# Design review of a nanobody against NusG

The starting design was a 113-residue nanobody (VHH) directed at the bacterial transcription termination/antitermination protein NusG. All structures and binding outcomes here were computed, not measured. Residues are numbered sequentially along each chain, not by an antibody scheme.

Target sequence: MAWYVAHTRSGCEQKVKSSIEQQAKVLGLRDKIFRVIVPQEEHREIVRGSRTTVKHKVYPGYVFIEMILTDDTWALVKNTENVTHFLGTAREPMPIKESEMQTILKRMGMQADGPIIDLAVGDRVVVLIGPFADFNGIIQEIDYDKQKSKVLLSVFGRETPVELSFNEIEKTSDA

Starting design: DVQLQASGGGSVQAGGSLRLSCVASQNIVYGYPMGWYRQVPGSQRERVALILMSLTDYAGSVEGRFTISRDNAKNSIYLQMNNLKPEDSAVYYCRAEFGSEYWGQGTQVTVSS

The two are predicted to dock like this:
């Protein structure tokens, strides 16, 4: 059992998810196809003067599938309308690493704020994506207009200042 | 806005090698789908290679000859093209999916027989 990634036609991700889930029932493959996810994150945006939570797809054109790879499960997903291909080799789908998928799942539960930002100099943050993912740091400088910050990260025992966008970090409650 | 700048194209004889580079203006190359597409005049852009975190993906026509890679510290992806064939001649574009679809300016690859 592993997570696989299917590329879809743009805008068809939810339709693909529903089709895979329905076909898994019809074909008796529910014991091999477990979860089908279209990753989304929530942003707080100002809409007509009010702060509103809006969901955005993190990976437009991609659907993530937790399944046991068999000829049947592969054929089900590959033949779903609006699926263009599995990511992998020409001969077979390749799974995404479990640790990387766990990072994606955790990020879906942690949202960057919109134009009203709860980030300040001195806040402790964790890096969500990029080469410094999962490292902790402290905000040294903030540019709210450009939505960028300079964060002092602890990288292999050395403090390294790194410029990160607001959507690349999340405030932590832990000192 | 994400800006992508592709480079490294050129002319080479069949069997030769080229390495394309694409630099992103934001720190996105690890956590978001990135890749290379190519286009010949009169055709749609076609997928060449994709990378998402450690997962790579190749078109069948280039698998085994091309390698996509990433340097997170330089905010860059690369396409190492070995054993080039005349049918690989095209304009190559890098692409990122970061909220929206972003394309670099193309870089021409020309493979002579």
């Amino acid at each position: 059992m592993a997570w696989y990634v299917a590329h879809t036609r743009s805008g068809c991700e939810q339709k693909v998810k529903s089709s895979i889930e329905q076909q898994a029932k019809v074909l008796g493959l529910r014991d091999k196809i477990f979860r089908v996810i279209v990753p989304q994150e929530e942003h707080r945006e100002i809409v007509r003067g009010s702060r509103t939570t809006v969901k955005h797809k993190v990976y437009p054109g991609y659907v993530f599938i937790e399944m046991i790879l068999t000829d049947d499960t592969w054929a089900l997903v590959k033949n779903t309308e609006n699926v263009t291909h599995f990511l992998g080799t020409a001969r077979e789908p390749m799974p995404i690493k479990e640790s990387e998928m766990q990072t994606i799942l955790k990020r879906m539960g942690m949202q960057a704020d919109g134009p009203i930002i709860d980030l300040a100099v001195g806040d402790r943050v964790v890096v969500l994506i990029g080469p410094f993912a999962d490292f902790n740091g402290i905000i040294q400088e903030i540019d709210y207009d450009k939505q960028k910050s300079k964060v002092l990260l602890s990288v292999f025992g050395r403090e390294t200042p790194v410029e990160l966008s607001f959507n690349e970090i999340e405030k932590t409650s832990d000192a | 806005d994400v800006q992508l700048q592709a480079s490294g194209g050129g002319s080479v004889q069949a069997g030769g090698s080229l390495r394309l580079s694409c630099v992103a203006s934001q720190n996105i190359v690890y956590g978001y789908p990135m890749g290379w597409y190519r286009q010949v005049p009169g055709s749609q852009r076609e997928r060449v290679a994709l990378i998402l975190m450690s997962l790579t993906d190749y078109a069948g026509s280039v698998e085994g000859r091309f390698t996509i890679s990433r340097d997170n510290a330089k905010n860059s992806i690369y396409l190492q093209m070995n054993n080039l064939k005349p049918e690989d001649s095209a304009v190559y574009y890098c692409r990122a999916e970061f909220g929206s679809e972003y394309w670099g300016q193309g870089t021409q690859v020309t493979v002579s027989s």

CDR2 lay across the site. Its Leu52, Met53 and Leu55 rested on largely hydrophobic target surface, Ser54 hydrogen-bonded to the target's helical Glu100, and Asp57 to the target's His85 and Gly88. CDR1 reached the target's Tyr59, Tyr62 and Glu100, while framework residues Arg47 and Glu63 met its His85, Thr89 and Ala90.

Each candidate was built on and compared with the incumbent, the best design up to that point.

## 1. Positions 30, 32, 98 and 99

This candidate changed tyrosine 30 to serine, tyrosine 32 to leucine, phenylalanine 98 to histidine and glycine 99 to alanine. Tyr30 had hydrogen-bonded to target Glu100, Tyr32 had grazed target Val58, Tyr59 and Arg107, and the CDR3 pair had made little or no contact.

Once these substitutions were introduced, the predicted interaction weakened. None of the new residues held a steady contact, and the pose shifted, breaking the binder's hydrogen bonds to target Tyr59 and Ala90. Serine was probably too short to reach Glu100, though no substitution was isolated.

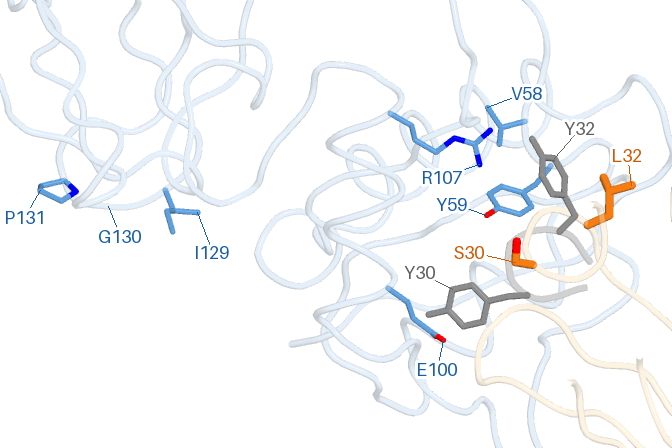
Tyrosine 32 to leucine and tyrosine 30 to serine near target Tyr59, Glu100 and Arg107, with old side chains gray, new ones orange and target residues blue. Here and below, any dashes link polar atoms that lie close in one sampled model; the text counts only contacts that most of the models share.

## 2. Positions 32, 55, 58 and 99

The substitutions were tyrosine 32 to histidine, leucine 55 to serine, tyrosine 58 to aspartate and glycine 99 to arginine. Leu55 had packed against target Val5, Leu87 and Met94; the others had only brushed the target.

Our calculations indicated that the set strongly disfavored complex formation, and no reliable pose emerged. A hydroxyl on that hydrophobic patch was one plausible cause.

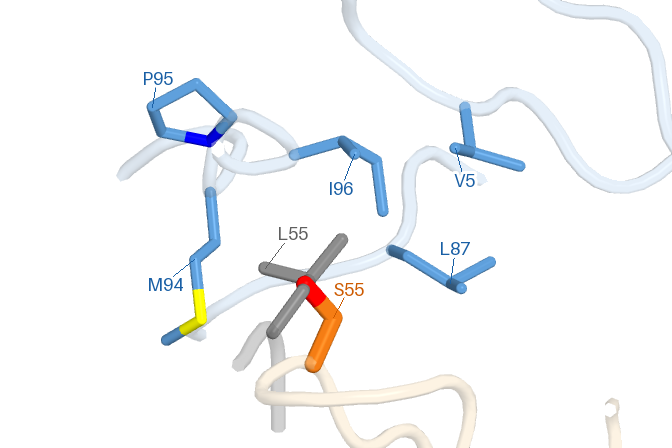
Leucine 55 to serine beside target Val5, Leu87 and Met94.

## 3. Positions 32, 55, 58 and 97

Here tyrosine 32 went to threonine, leucine 55 to phenylalanine, tyrosine 58 to phenylalanine and glutamate 97 to proline. Only Leu55 had been firmly engaged, with Glu97 skimming target Pro60 and Tyr62.

Against the incumbent, predicted binding was judged far worse, and the binder could not be placed with confidence. Phe55 may have crowded the patch, or proline may have distorted the base of CDR3.

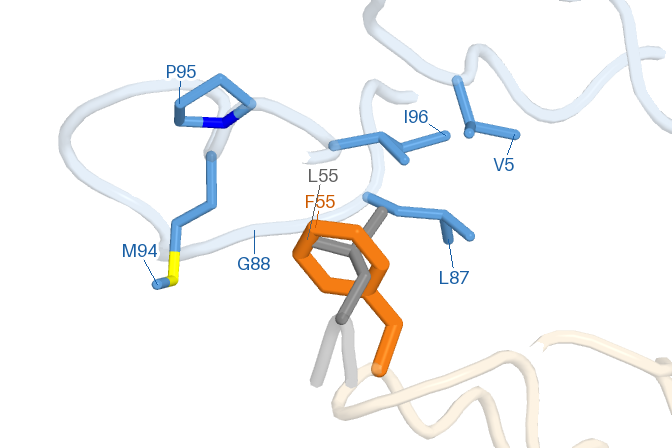
Leucine 55 to phenylalanine beside target Val5, Leu87 and Met94.

## 4. Position 53

Methionine 53, which had rested on Glu100 and Ile104 of the target helix, was changed to phenylalanine.

With this substitution, the modelled interaction weakened. The ring kept both partners and added target Thr103, while the binder's Gly31 and Leu55 gained contacts. However, framework Glu63 lost its packing on target Thr89 and its hydrogen bond to Ala90, so gains near the helix may have been outweighed elsewhere.

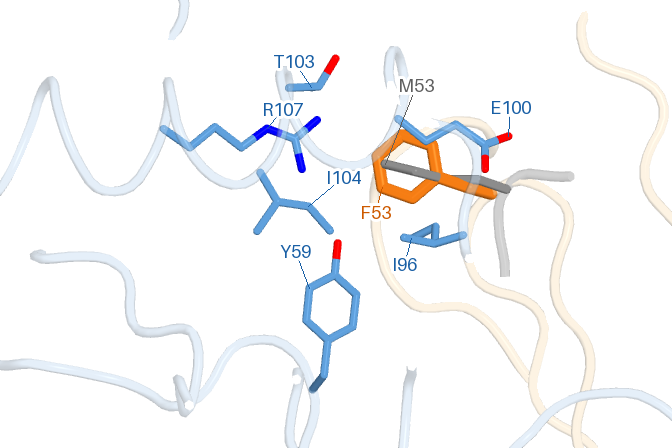
Methionine 53 to phenylalanine near target Glu100, Thr103 and Ile104.

## 5. Position 56

This candidate changed threonine 56 to isoleucine at a CDR2 position that had only grazed target Gly88.

The calculations indicated that it disfavored complex formation. Isoleucine made the same faint contact, which left the result unexplained.

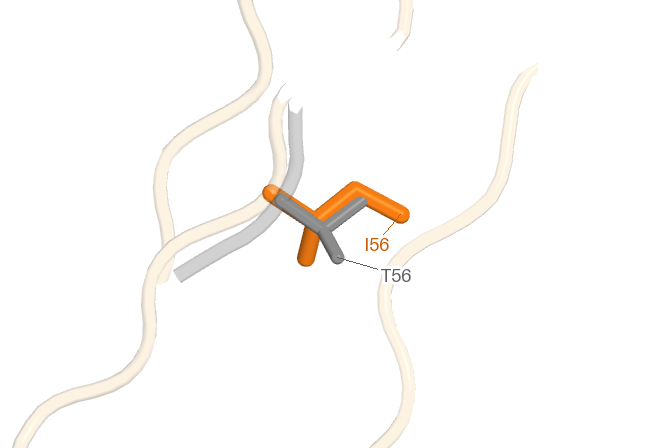
Threonine 56 to isoleucine, with no target residue close enough to draw.

## 6. Positions 27, 30, 32 and 54

The changes were asparagine 27 to phenylalanine, tyrosine 30 to methionine, tyrosine 32 to glutamate and serine 54 to lysine. Ser54 had lain against target Lys97 and bonded to target Glu100 through both backbone and hydroxyl. Tyr30 had shared that glutamate, while the other two had contributed little contact.

The variant's predicted binding was much worse than the incumbent's, with no dependable pose. Both hydroxyls that had bonded to Glu100 were gone, a likely but unisolated cause.

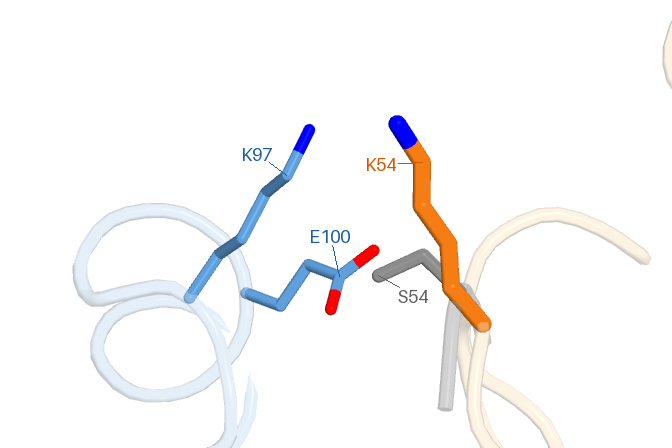
Serine 54 to lysine beside target Lys97 and Glu100.

## 7. Position 55

Leucine 55 to alanine shortened the side chain that had spanned target Val5, Leu87 and Met94.

Once it was introduced, the computed interaction weakened. Alanine retained only Leu87, and the lost hydrophobic burial probably accounted for the decline. The pose also shifted, bringing the binder's Leu52 onto Leu87 and its Thr56 into a backbone hydrogen bond with target Gly88.

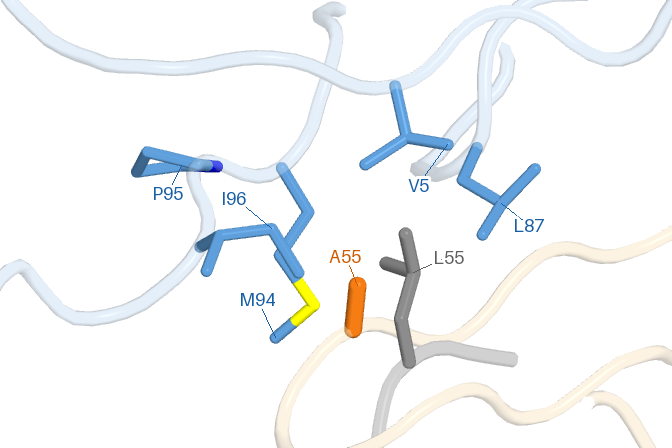
Leucine 55 to alanine beside target Val5, Leu87 and Met94.

## 8. Positions 32, 52, 55 and 98

This candidate combined tyrosine 32 to histidine, leucine 52 to phenylalanine, leucine 55 to histidine and phenylalanine 98 to tyrosine. Leu52 had packed on target Tyr59 and Phe64, and Leu55 on the patch around target Leu87; the others had been peripheral.

Our calculations indicated that the combination heavily disfavored complex formation, yielding no trustworthy pose. Rigid rings may have fitted poorly where the leucines had sat.

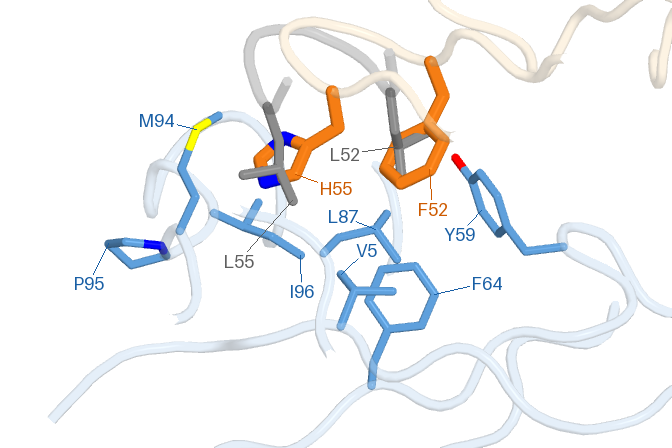
Leucine 55 to histidine and leucine 52 to phenylalanine near target Tyr59, Phe64, Leu87 and Met94.

## 9. Position 100

The binder's serine 100, a CDR3 residue without a steady target contact, was changed to arginine.

Predicted binding was judged about equivalent, and the starting design remained the incumbent. The pose shifted and the binder's Tyr32 settled on target Val58, but arginine found no partner, which probably explained the tolerance.

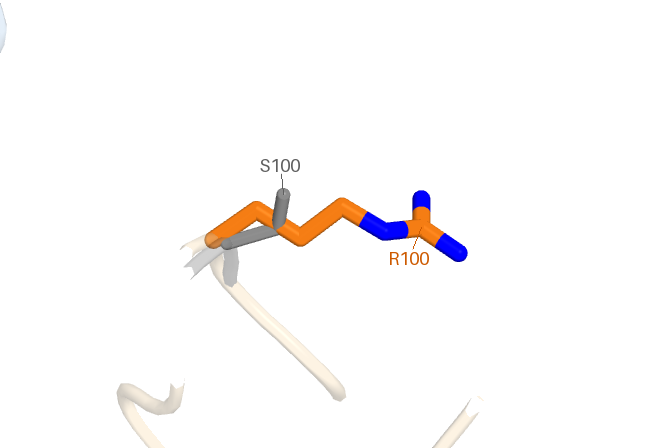
Serine 100 to arginine, with the old binder overlaid on the new pose and no target residue close enough to draw.

## 10. Position 54

Serine 54 to arginine replaced the small residue lying against target Lys97 and bonded to target Glu100.

With it, the predicted interaction weakened sharply and no confident placement was found. Although arginine can pair with glutamate, this site apparently could not accommodate it in place of the short hydroxyl.

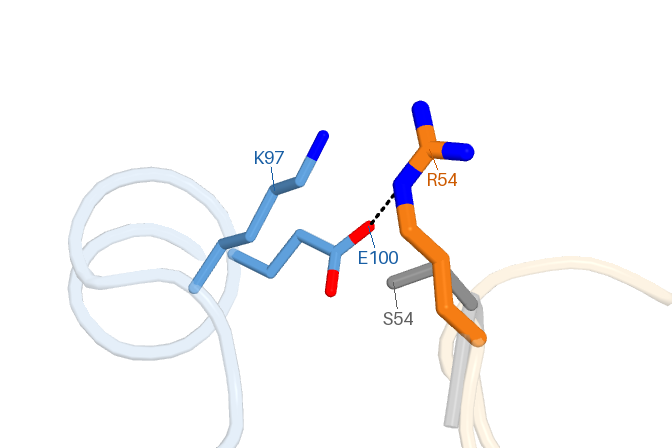
Serine 54 to arginine beside target Lys97 and Glu100.

## 11. Positions 53, 55, 56 and 101

The substitutions were methionine 53 to phenylalanine, leucine 55 to alanine, threonine 56 to isoleucine and glutamate 101 to isoleucine. Met53 had contacted the target helix, Leu55 the Leu87 patch and Thr56, faintly, target Gly88. Glu101 had no steady partner.

The calculations indicated that this set favored complex formation, and it became the incumbent. Phe53 packed on target Tyr59, Glu100 and Ile104, and Ala55 on Leu87. Ile56 reached target Met94, and both it and the binder's Tyr58 formed backbone hydrogen bonds with target Gly88. The binder's Tyr30 and Leu50 gained packing, while its Leu52 left target Phe64.

Each CDR2 substitution had lowered predicted binding alone. Together, the small alanine may have let the loop approach Gly88 while isoleucine took over Met94. Ile101 made no steady contact and was never tested separately, so its share remained unknown.

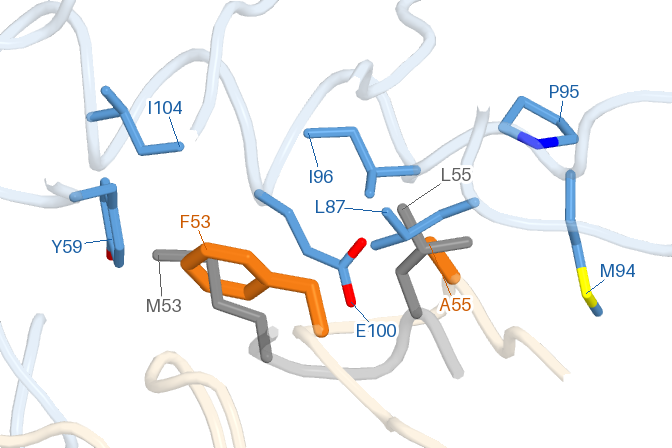
Methionine 53 to phenylalanine and leucine 55 to alanine near target Tyr59, Leu87, Glu100 and Ile104.

## 12. Position 31

Glycine 31 to glutamate added a side chain to a CDR1 residue whose backbone had hydrogen-bonded to target Tyr59.

Against the incumbent, predicted binding was judged better, and the substitution was carried forward. The backbone bond persisted and the binder's Tyr32 now packed on Tyr59, although its Glu63 lost packing on target Ala90. The new side chain made no steady contact, so replacing a flexible glycine may have helped by steadying the loop.

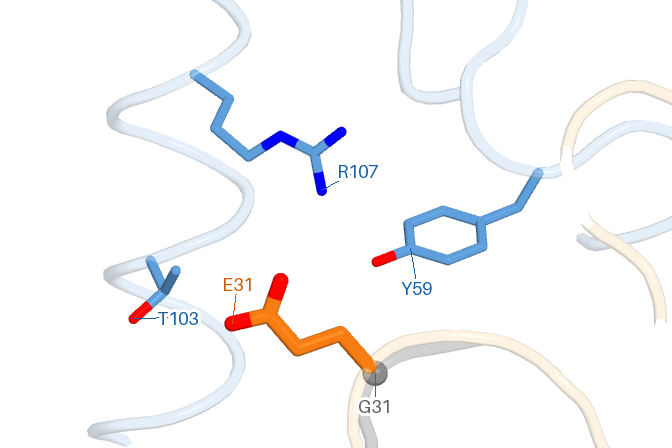
Glycine 31 to glutamate near target Tyr59, Thr103 and Arg107, with the old binder overlaid on the new pose.

## 13. Position 98

Phenylalanine 98, which had held no steady target contact from CDR3, was changed to alanine.

The modelled interaction persisted at about the same strength, and the incumbent stayed. Alanine also found no partner, and the binder's Tyr32 lost its packing on target Tyr59. The ring at 98 appeared dispensable.

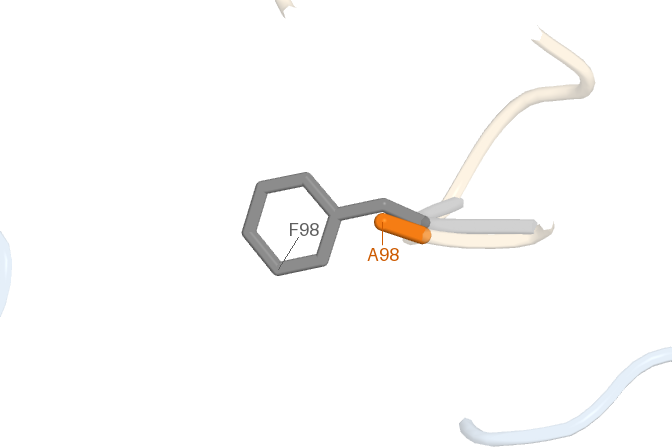
Phenylalanine 98 to alanine, with the old binder overlaid on the new pose and no target residue close enough to draw.

## 14. Position 97

Glutamate 97 to lysine reversed the charge of a CDR3 residue that, in this incumbent, had packed against and hydrogen-bonded to target Tyr62.

Our calculations indicated that it strongly disfavored complex formation. Lysine left Tyr62 and lay on target Pro60, while the binder's Leu52 gained target Tyr59. The lost bond was the likely cause, since a carboxylate can accept a hydrogen bond from tyrosine and charged lysine cannot.

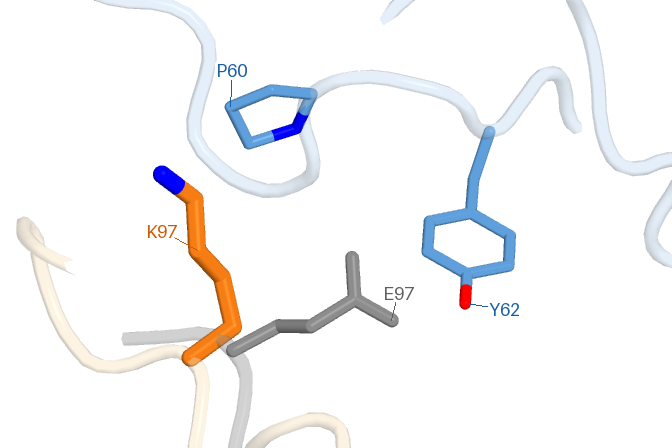
Glutamate 97 to lysine beside target Pro60 and Tyr62.

## 15. Position 54

Serine 54 to glutamate placed an acid where the serine had touched target Lys97 and bonded to target Glu100.

Predicted binding was judged far worse, without a credible pose. Repulsion from Glu100 may have contributed, but arginine had fared similarly, pointing to excess size or the missing hydroxyl.

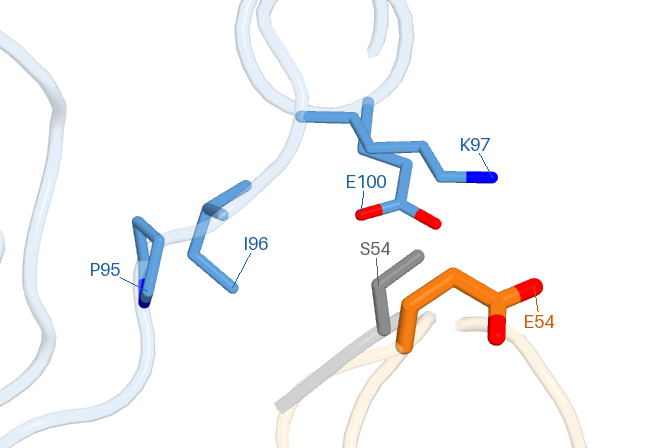
Serine 54 to glutamate beside target Lys97 and Glu100.

## 16. Positions 32, 52, 56 and 57

This candidate changed tyrosine 32 to arginine, leucine 52 to proline, isoleucine 56 to arginine and aspartate 57 to glycine. Tyr32 had engaged target Tyr59 and Arg107, and Leu52 target Leu87. Ile56 had met target Gly88 and Met94, and Asp57 target His85, Leu87 and Gly88.

Once these were introduced, the computed interaction weakened greatly and no reliable pose remained. Proline and glycine could have reshaped CDR2, and Arg32 could have repelled target Arg107, but the effects were inseparable.

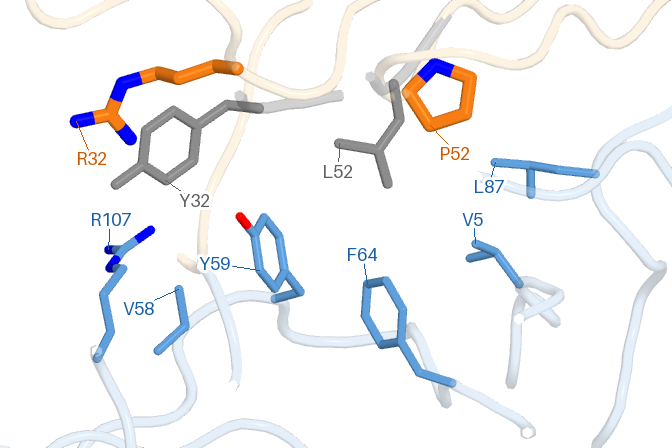
Leucine 52 to proline and tyrosine 32 to arginine near target Tyr59, Leu87 and Arg107, with the variant overlaid on the earlier design's pose.

## The final design and what the target favors

Candidate 12 was the best overall, with a confidently modelled interface and predicted binding far better than the start's. It carried glycine 31 to glutamate, methionine 53 to phenylalanine, leucine 55 to alanine, threonine 56 to isoleucine and glutamate 101 to isoleucine.

Final design: DVQLQASGGGSVQAGGSLRLSCVASQNIVYEYPMGWYRQVPGSQRERVALILFSAIDYAGSVEGRFTISRDNAKNSIYLQMNNLKPEDSAVYYCRAEFGSIYWGQGTQVTVSS

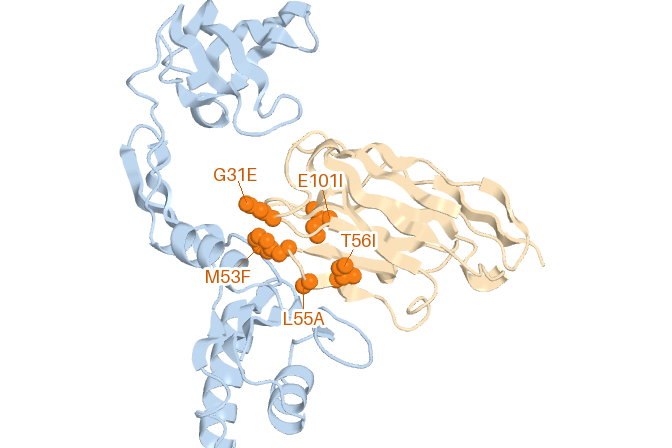
The final complex, with the target pale blue, the binder pale orange and side chains that differ from the start as orange spheres.

The predictions favored an interface centered on CDR2. Binder position 54 needed its small serine against target Glu100. Phe53 suited the target's Ile96 and Ile104, Ala55 its Leu87, and Ile56 its Met94, but these three were favored only as a group, alongside Ile101. Binder Asp57 bonded to target His85, and the neighboring backbone paired with target Gly88.

Around that core, the predictions favored glutamate at binder position 31 and an acceptor, Glu97, for target Tyr62. Binder Tyr30, Tyr32 and Leu52 also held contacts, although none was varied alone. Binder positions 98 and 100 tolerated the single changes tried.

The calculations argued against long charged side chains at binder position 54 and lysine at 97. Less conclusively, since other substitutions accompanied them, they disfavored polar or aromatic residues at 55, a ring or proline at 52, and removal of the CDR1 tyrosines.